Q: The target is the protein component of ribonuclease P from Bacillales: MKKKNRIKKNEDFQQVFKKGKSIANRQFVIYTLHRAEEKEFRLGLSVSKKIGNAVTRNRVKRLVKQIFLEEKDFLSTGKDYIVIARKPAAELNYEEVRNSLFHLFKKARLLTKKKNGEK

The starting design is an 88-residue minibinder: MSDEELFRLFTRKRSLFLYYFFKYGKYDEDDDDVYYDFDSDPSERGKVFKKLWDFFDDMEDVNAENVRNLLSNPEFQEVNRRFMRLMQ

Predicted starting complex, target first:
Amino acid sequence: MKKKNRIKKNEDFQQVFKKGKSIANRQFVIYTLHRAEEKEFRLGLSVSKKIGNAVTRNRVKRLVKQIFLEEKDFLSTGKDYIVIARKPAAELNYEEVRNSLFHLFKKARLLTKKKNGEK
Amino acid sequence: MSDEELFRLFTRKRSLFLYYFFKYGKYDEDDDDVYYDFDSDPSERGKVFKKLWDFFDDMEDVNAENVRNLLSNPEFQEVNRRFMRLMQ
């Protein structure tokens, strides 16, 4: 995932929590904040240490990053997204992570339109 | 209190906690994550943050019954009061 698509500064995380919207299910919490002058999304991650060891936490982070990259043409642009993985996310495979994130994307109306020919 | 009011109150408490959790957290380039290592922080802040994190993370389902039980829990209320004093 490109550097421009990542939230890395604590202050940027703080602004999303202060001003943003949140939605959650059993596996994830997603915060979003609209950024007026940006076209690209940015993704910030936080994974509970209770999920498991570094290997498990890194796998969950990689799956979330993969899904955001795959769905970037359909995700609402100009937003900061923070995804917080909760303990039950540790047991999920790729398809289960994707389904759980899409459940939240749909509820928060974060999906725009489908890309032709690649669905 | 209505379910909507319960969820709004819960979300505000969680958002406020996460705001400060990420204020004191550190970005780890190897993990590509921002986290706070409260196990290494023996201060009152470290103890309070660990307890609040556990309360929020241990709630398996975010539903009205579980939120009501959390918000009425005397231990949660006490830890949240300690948190509010620390963050003033």
């Amino acid at each position: 995932m490109k550097k421009k698509n990542r939230i890395k500064k604590n202050e940027d995380f703080q602004q999303v929590f202060k001003k943003g919207k949140s939605i959650a299910n059993r596996q994830f919490v997603i915060y979003t904040l609209h950024r007026a002058e940006e076209k690209e999304f940015r993704l910030g991650l936080s994974v509970s240490k209770k999920i498991g060891n570094a290997v498990t936490r890194n796998r969950v982070k990689r799956l979330v990053k993969q899904i955001f990259l795959e769905e970037k043409d359909f995700l609402s642009t100009g937003k900061d997204y923070i995804v917080i993985a909760r303990k039950p996310a540790a047991e999920l495979n790729y398809e289960e992570v994707r389904n759980s994130l899409f459940h939240l994307f749909k509820k928060a109306r974060l999906l725009t339109k489908k890309k032709n020919g690649e669905k | 209190m209505s379910d909507e009011e319960l969820f709004r109150l819960f979300t505000r408490k969680r958002s406020l906690f996460l705001y400060y959790f990420f204020k004191y957290g550190k970005y780890d380039e190897d993990d590509d994550d921002v986290y706070y290592d409260f196990d290494s922080d023996p201060s009152e802040r470290g103890k309070v943050f660990k307890k609040l994190w556990d309360f929020f993370d241990d709630m398996e389902d975010v539903n009205a019954e579980n939120v009501r039980n959390l918000l009425s829990n005397p231990e949660f209320q006490e830890v949240n009061r300690r948190f509010m004093r620390l963050m003033q």

Where do they meet?

A: The site is rich in positive charge, including the target's Arg6, Arg26, Lys50, Lys61 and Lys65, and has a hydrophobic patch at Phe13, Phe17, Tyr31 and Ile84. All structures and binding effects here are computed rather than measured.

Q: The starting design is our first template, the best design so far. Its Asp57, in the second helix, hydrogen-bonds to the target's Ser48. Would p.Asp57Glu make the binder better?

A: Probably, yes, and the mutation enters the template. Glu57 gives up that bond and only grazes the target's Arg86 and Lys87. A longer acid may reach their positive charges more easily, though such faint contacts explain little.

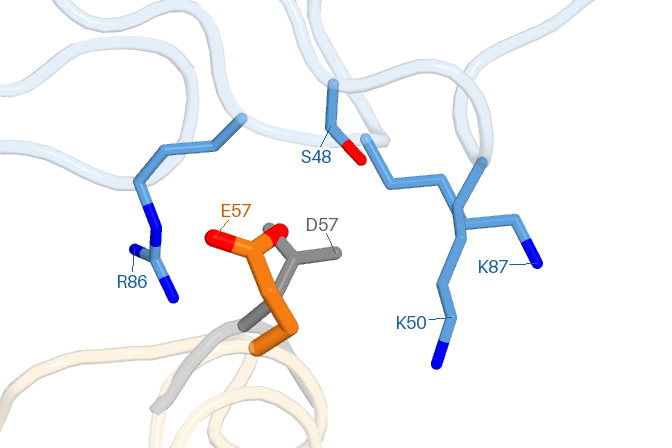
The p.Asp57Glu mutation, with the old side chain gray, the new one orange, and target residues Ser48, Lys50, Arg86 and Lys87 blue. Each close-up shows one of several predicted models, with close polar atoms joined by dashes; a bond that most other predictions lack is treated as absent in the text.

Q: Tyr27, in the binder's first strand, rests against the target's Lys8. Would you expect p.Tyr27Glu to help engagement?

A: No, it should hinder engagement severely, so Tyr27 stays. The variant has no reliably predicted placement on the target, which leaves no contacts to interpret.

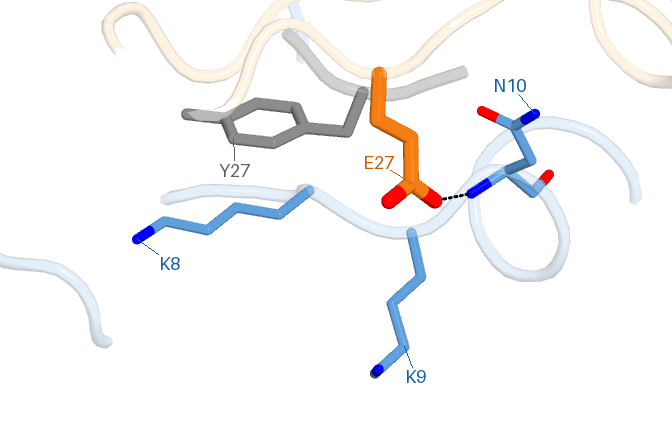
The p.Tyr27Glu mutation beside target residues Lys8, Lys9 and Asn10.

Q: The backbone of binder loop residue Gly25 hydrogen-bonds to the target's Asn10. Would one expect the p.Gly25Asn variant to bind less well than the template?

A: Yes, weaker binding is predicted. Asn25 keeps the bond, and contacts even appear elsewhere, so the interface doesn't explain the decline. Perhaps the loop needs a backbone shape that glycine adopts more easily.

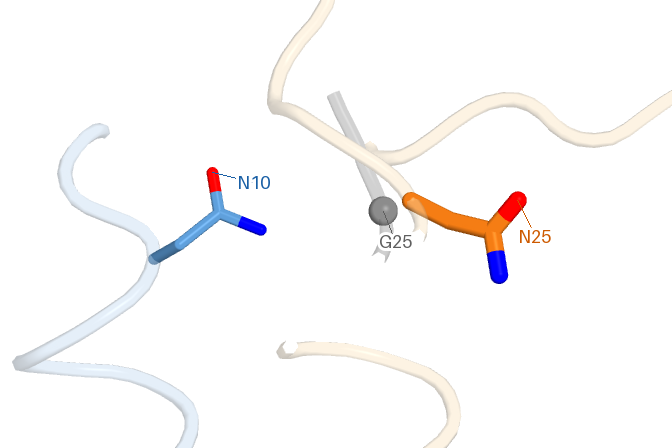
The p.Gly25Asn mutation beside target residue Asn10.

Q: Leu18, in the binder's first helix, nestles against the target's Phe17, Tyr31 and Ile84. Is binding gained or reduced with p.Leu18Met?

A: Reduced, in the prediction. Met18 still meets the two target rings but loses Ile84. Branched leucine probably fills this hydrophobic patch better than slender, flexible methionine.

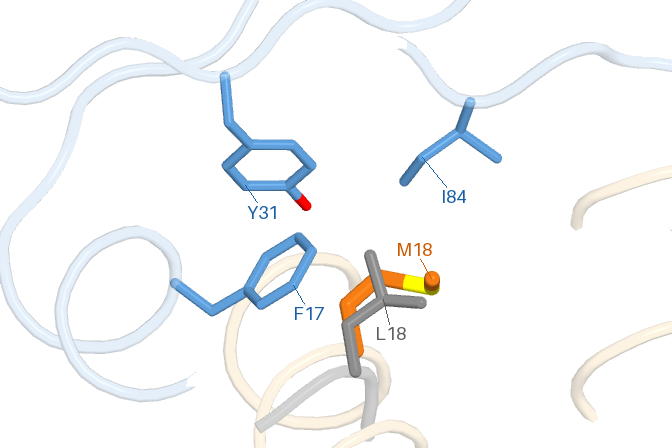
The p.Leu18Met mutation among target residues Phe17, Tyr31 and Ile84.

Q: Val62, in a binder loop, only brushes the target's Arg86. Is the p.Val62Ile variant worse at binding than the template?

A: No, it's predicted to be better, and Ile62 joins Glu57 in the template. It now lies against the target's Arg86. The extra carbon plausibly closes a gap, since arginine offers a hydrocarbon stem for packing as well as a charge.

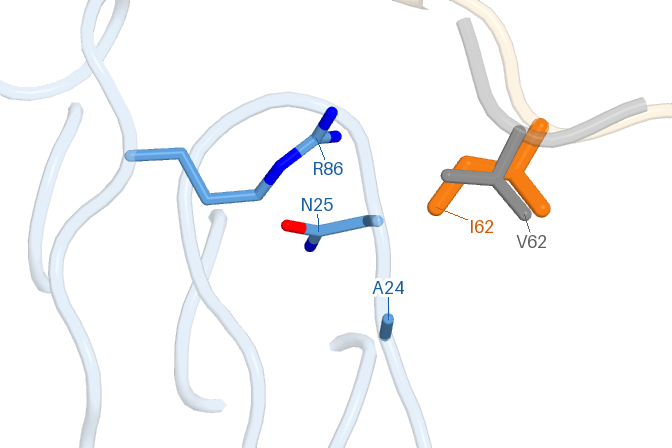
The p.Val62Ile mutation with target residues Ala24, Asn25 and Arg86.

Q: Asp33, in the binder's second strand, contacts the target's Ser46, hydrogen-bonds to its Val47 backbone and forms a salt bridge with its Lys61. Would p.Asp33Ala make the binder better?

A: Probably not; it looks worse. Ala33 just skims the target's Leu45 and Lys61, and the bridge from binder Glu60 to target Arg26 also disappears. The likely cost is the missing carboxylate, which supplies both charge pairing and hydrogen bonding.

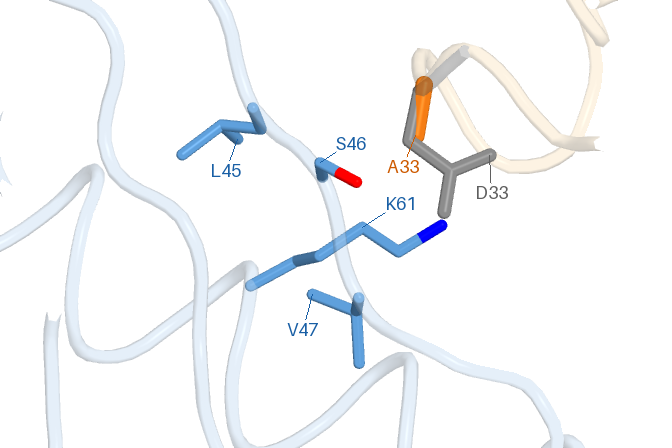
The p.Asp33Ala mutation with target residues Leu45, Ser46, Val47 and Lys61.

Q: Next door, the binder's Asp32 forms salt bridges with the target's Arg6 and Lys65. Would you expect p.Asp32Glu to help engagement?

A: No, it should hinder it. Glu32 keeps both bridges and adds packing and a backbone hydrogen bond to the target's Arg6, so the contacts don't account for this. The longer side chain may have to surrender more freedom to make the same pairs.

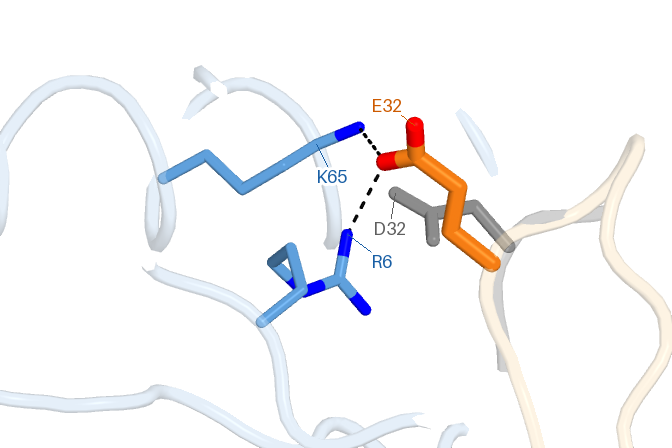
The p.Asp32Glu mutation beside target residues Arg6 and Lys65.

Q: Phe38, in a binder loop, leans on the target's Lys50. Is weaker binding expected with p.Phe38Gln?

A: Yes, that is the prediction. Gln38 finds no lasting partner. The binder's Phe22 also loses its hold on target Asn10 and Phe13, and the binder's Asp33 loses its bond to target Val47, suggesting that the ring helps seat other parts of the interface.

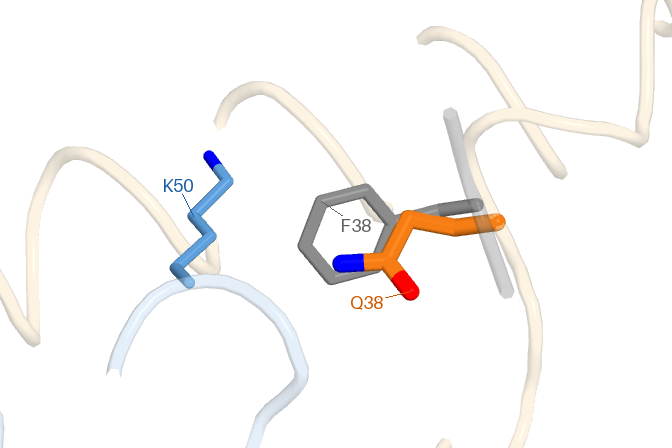
The p.Phe38Gln mutation beside target residue Lys50.

Q: Trp53, in the binder's second helix, sits against the target's Ser48. Is binding gained or reduced with p.Trp53Tyr?

A: Gained, as modelled, so this step adds Tyr53 to the template. It hydrogen-bonds to the target's Ser48 and lies against its Lys50. A smaller ring tipped with a hydroxyl seems to suit this polar spot.

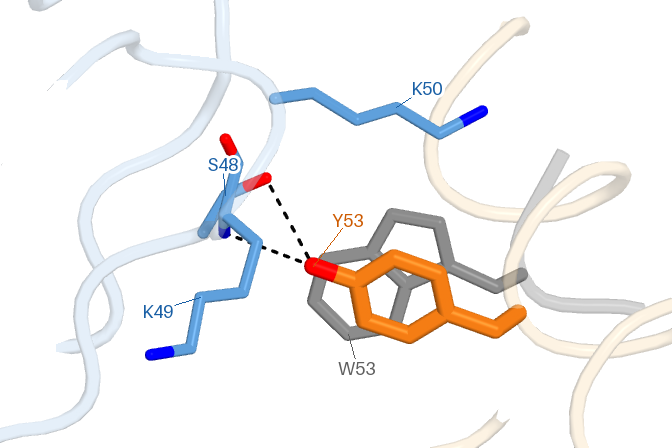
The p.Trp53Tyr mutation with target residues Ser48, Lys49 and Lys50.

Q: In this template, the binder's Asp33 still touches target Ser46 and pairs with target Lys61. Is the p.Asp33Ala variant worse at binding here?

A: Yes, it's predicted to be far worse. Again Ala33 makes only glancing contact with the target's Leu45 and Lys61. Losing the salt bridge is the likely cause, and the larger penalty suggests that a mutation's cost depends on the surrounding design.

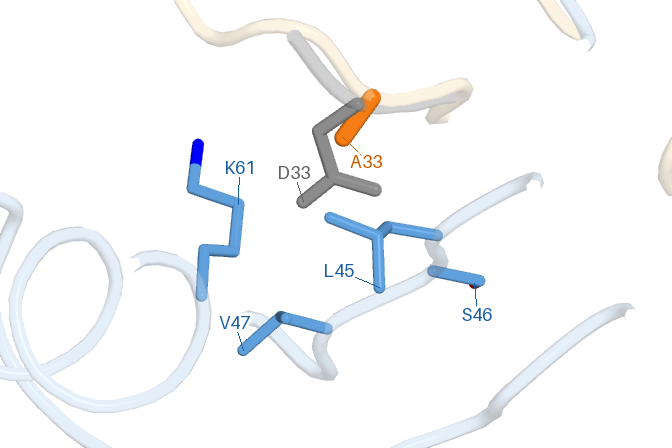
The p.Asp33Ala mutation in the updated template, with target residues Leu45, Ser46, Val47 and Lys61.

Q: Tyr19, in the binder's first helix, lies against the target's Gln14 and Lys18. Would p.Tyr19Glu make the binder better?

A: Probably not; it looks about unchanged, and the template keeps Tyr19. Glu19 touches the same two residues, while contacts elsewhere come and go. The ring appears dispensable here, and the acid forms no salt bridge with the target's Lys18.

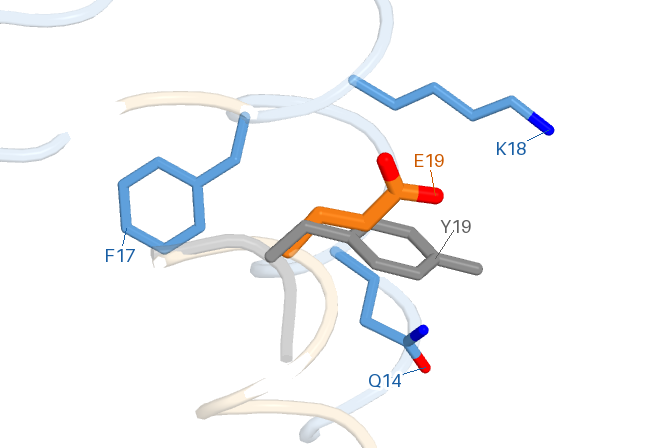
The p.Tyr19Glu mutation with target residues Gln14, Phe17 and Lys18.

Q: The binder's Tyr27 still rests on the target's Lys8. Would you expect p.Tyr27Asp to help engagement?

A: No, it should hinder it greatly. Asp27 makes no persistent contact with the target. Although its charge complements lysine, the short acid probably cannot replace the broad packing surface of a ring.

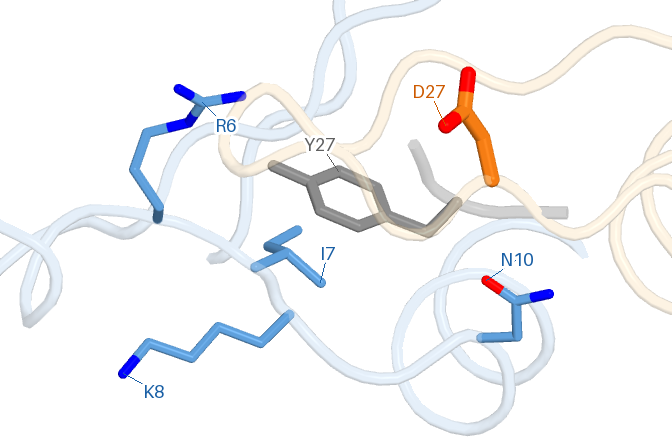
The p.Tyr27Asp mutation with target residues Arg6, Ile7, Lys8 and Asn10.

Q: Glu60, in a binder loop, forms a salt bridge with target Arg26 and a backbone hydrogen bond to target Arg86. Would one expect the p.Glu60Trp variant to bind less well than the template?

A: Yes, much weaker binding is predicted. Trp60 keeps the backbone bond and spreads over the target's Arg26, Lys87 and Pro88, but the bridge is gone. Extra packing apparently cannot make up for losing a negative charge among these basic residues.

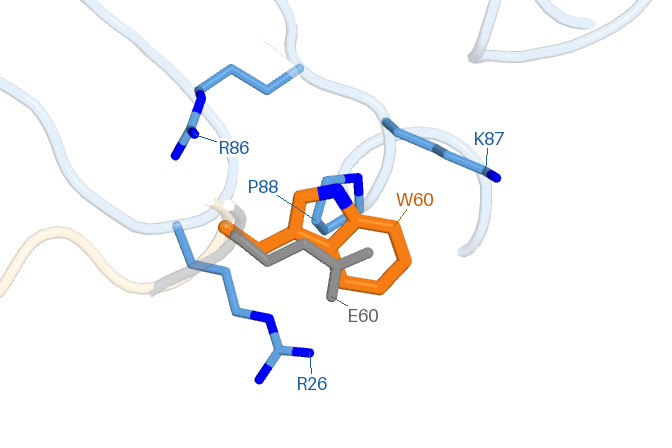
The p.Glu60Trp mutation among target residues Arg26, Arg86, Lys87 and Pro88.

Q: Lys23, in the binder's first helix, touches the target's Gln14. Is binding gained or reduced with p.Lys23His?

A: Neither; predicted binding is about the same, so Lys23 stays. His23 keeps the contact, and both it and the backbone of binder Tyr19 gain hydrogen bonds to target Gln14. These may merely replace bonds to water, for little net benefit.

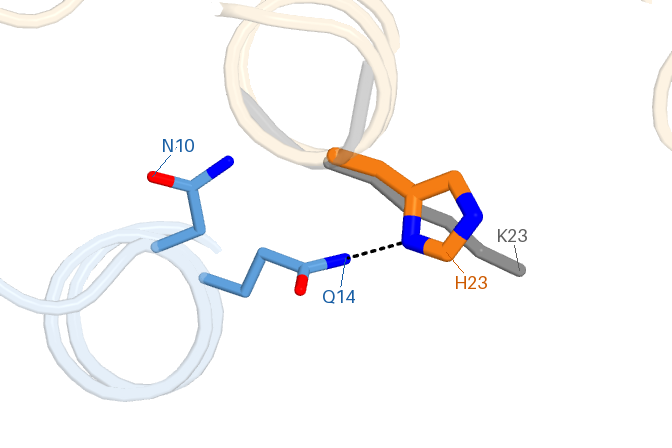
The p.Lys23His mutation beside target residues Asn10 and Gln14.

Q: Back at the binder's Asp33, which meets target Ser46 and bridges to target Lys61, is p.Asp33Leu worse at binding than the template?

A: Yes, far worse in the prediction. Leu33 presses against the target's Ser46 and Val47 but loses Lys61. Taken with the alanine steps, this suggests that the position needs its charge, and that bulk is no substitute.

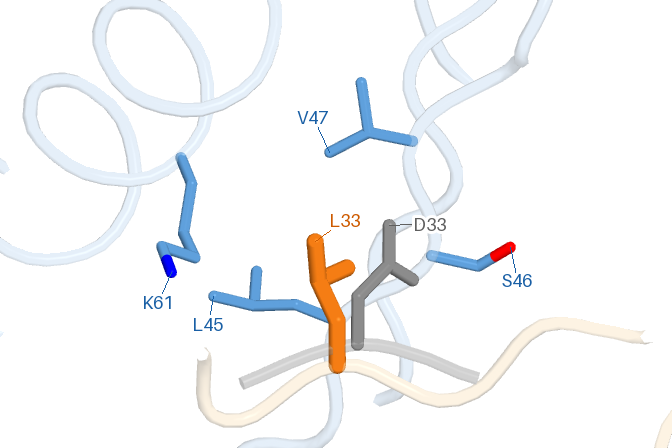
The p.Asp33Leu mutation with target residues Leu45, Ser46, Val47 and Lys61.

Q: With the binder's Tyr27 against the target's Lys8, would p.Tyr27Glu make the current template better?

A: Probably not; it looks far worse. This time the variant can be placed, but Glu27 scarcely reaches the target's Lys8 and Asn10. As with aspartate, the likely trouble is the lost ring, perhaps compounded by adding charge near the binder's own acidic stretch.

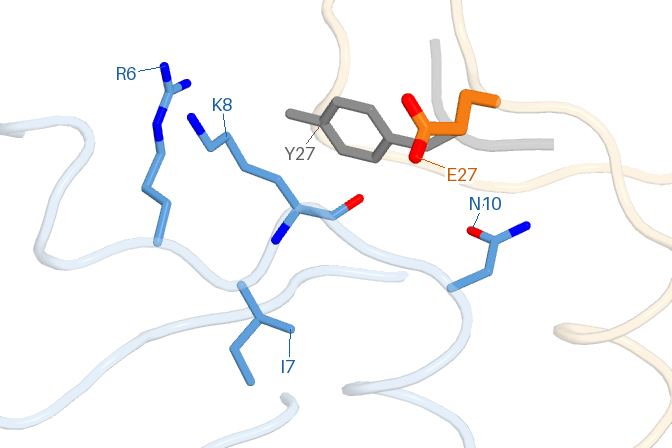
The p.Tyr27Glu mutation with target residues Arg6, Ile7, Lys8 and Asn10.

Q: Which design comes out best overall?

A: The one carrying p.Trp53Tyr, p.Asp57Glu and p.Val62Ile. It is predicted to bind far better than the start, with a confidently modelled interface in which its Glu57 now lies against the target's Lys50.

Its sequence is: MSDEELFRLFTRKRSLFLYYFFKYGKYDEDDDDVYYDFDSDPSERGKVFKKLYDFFEDMEDINAENVRNLLSNPEFQEVNRRFMRLMQ

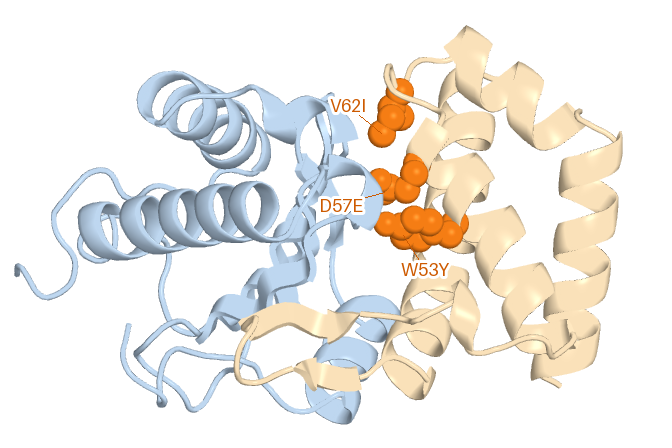
The final complex, with the target pale blue, the binder pale orange, and side chains that differ from the start as orange spheres.

Q: What does this target want from a binder?

A: The predictions favor well-placed acids facing its basic residues. Binder Asp33 pairs with target Lys61, and binder Glu60 with target Arg26; the uncharged replacements tried all fare worse. Binder Asp32, facing target Arg6 and Lys65, is preferred to the longer glutamate.

They also favor close packing. On the binder, that means leucine at 18 on the hydrophobic patch, which the untested Phe22 shares, and isoleucine at 62 against target Arg86. It also means rings beside lysines: binder Tyr27 at target Lys8, and binder Phe38 and Tyr53 at target Lys50, with Tyr53 also bonding to target Ser48. Glycine is preferred to asparagine at binder position 25, while 19 and 23 tolerate the mutations tried.

The changes to avoid, on these predictions, are trading a paired acid for hydrophobic bulk and replacing the binder's Tyr27 with an acid merely because a lysine is nearby.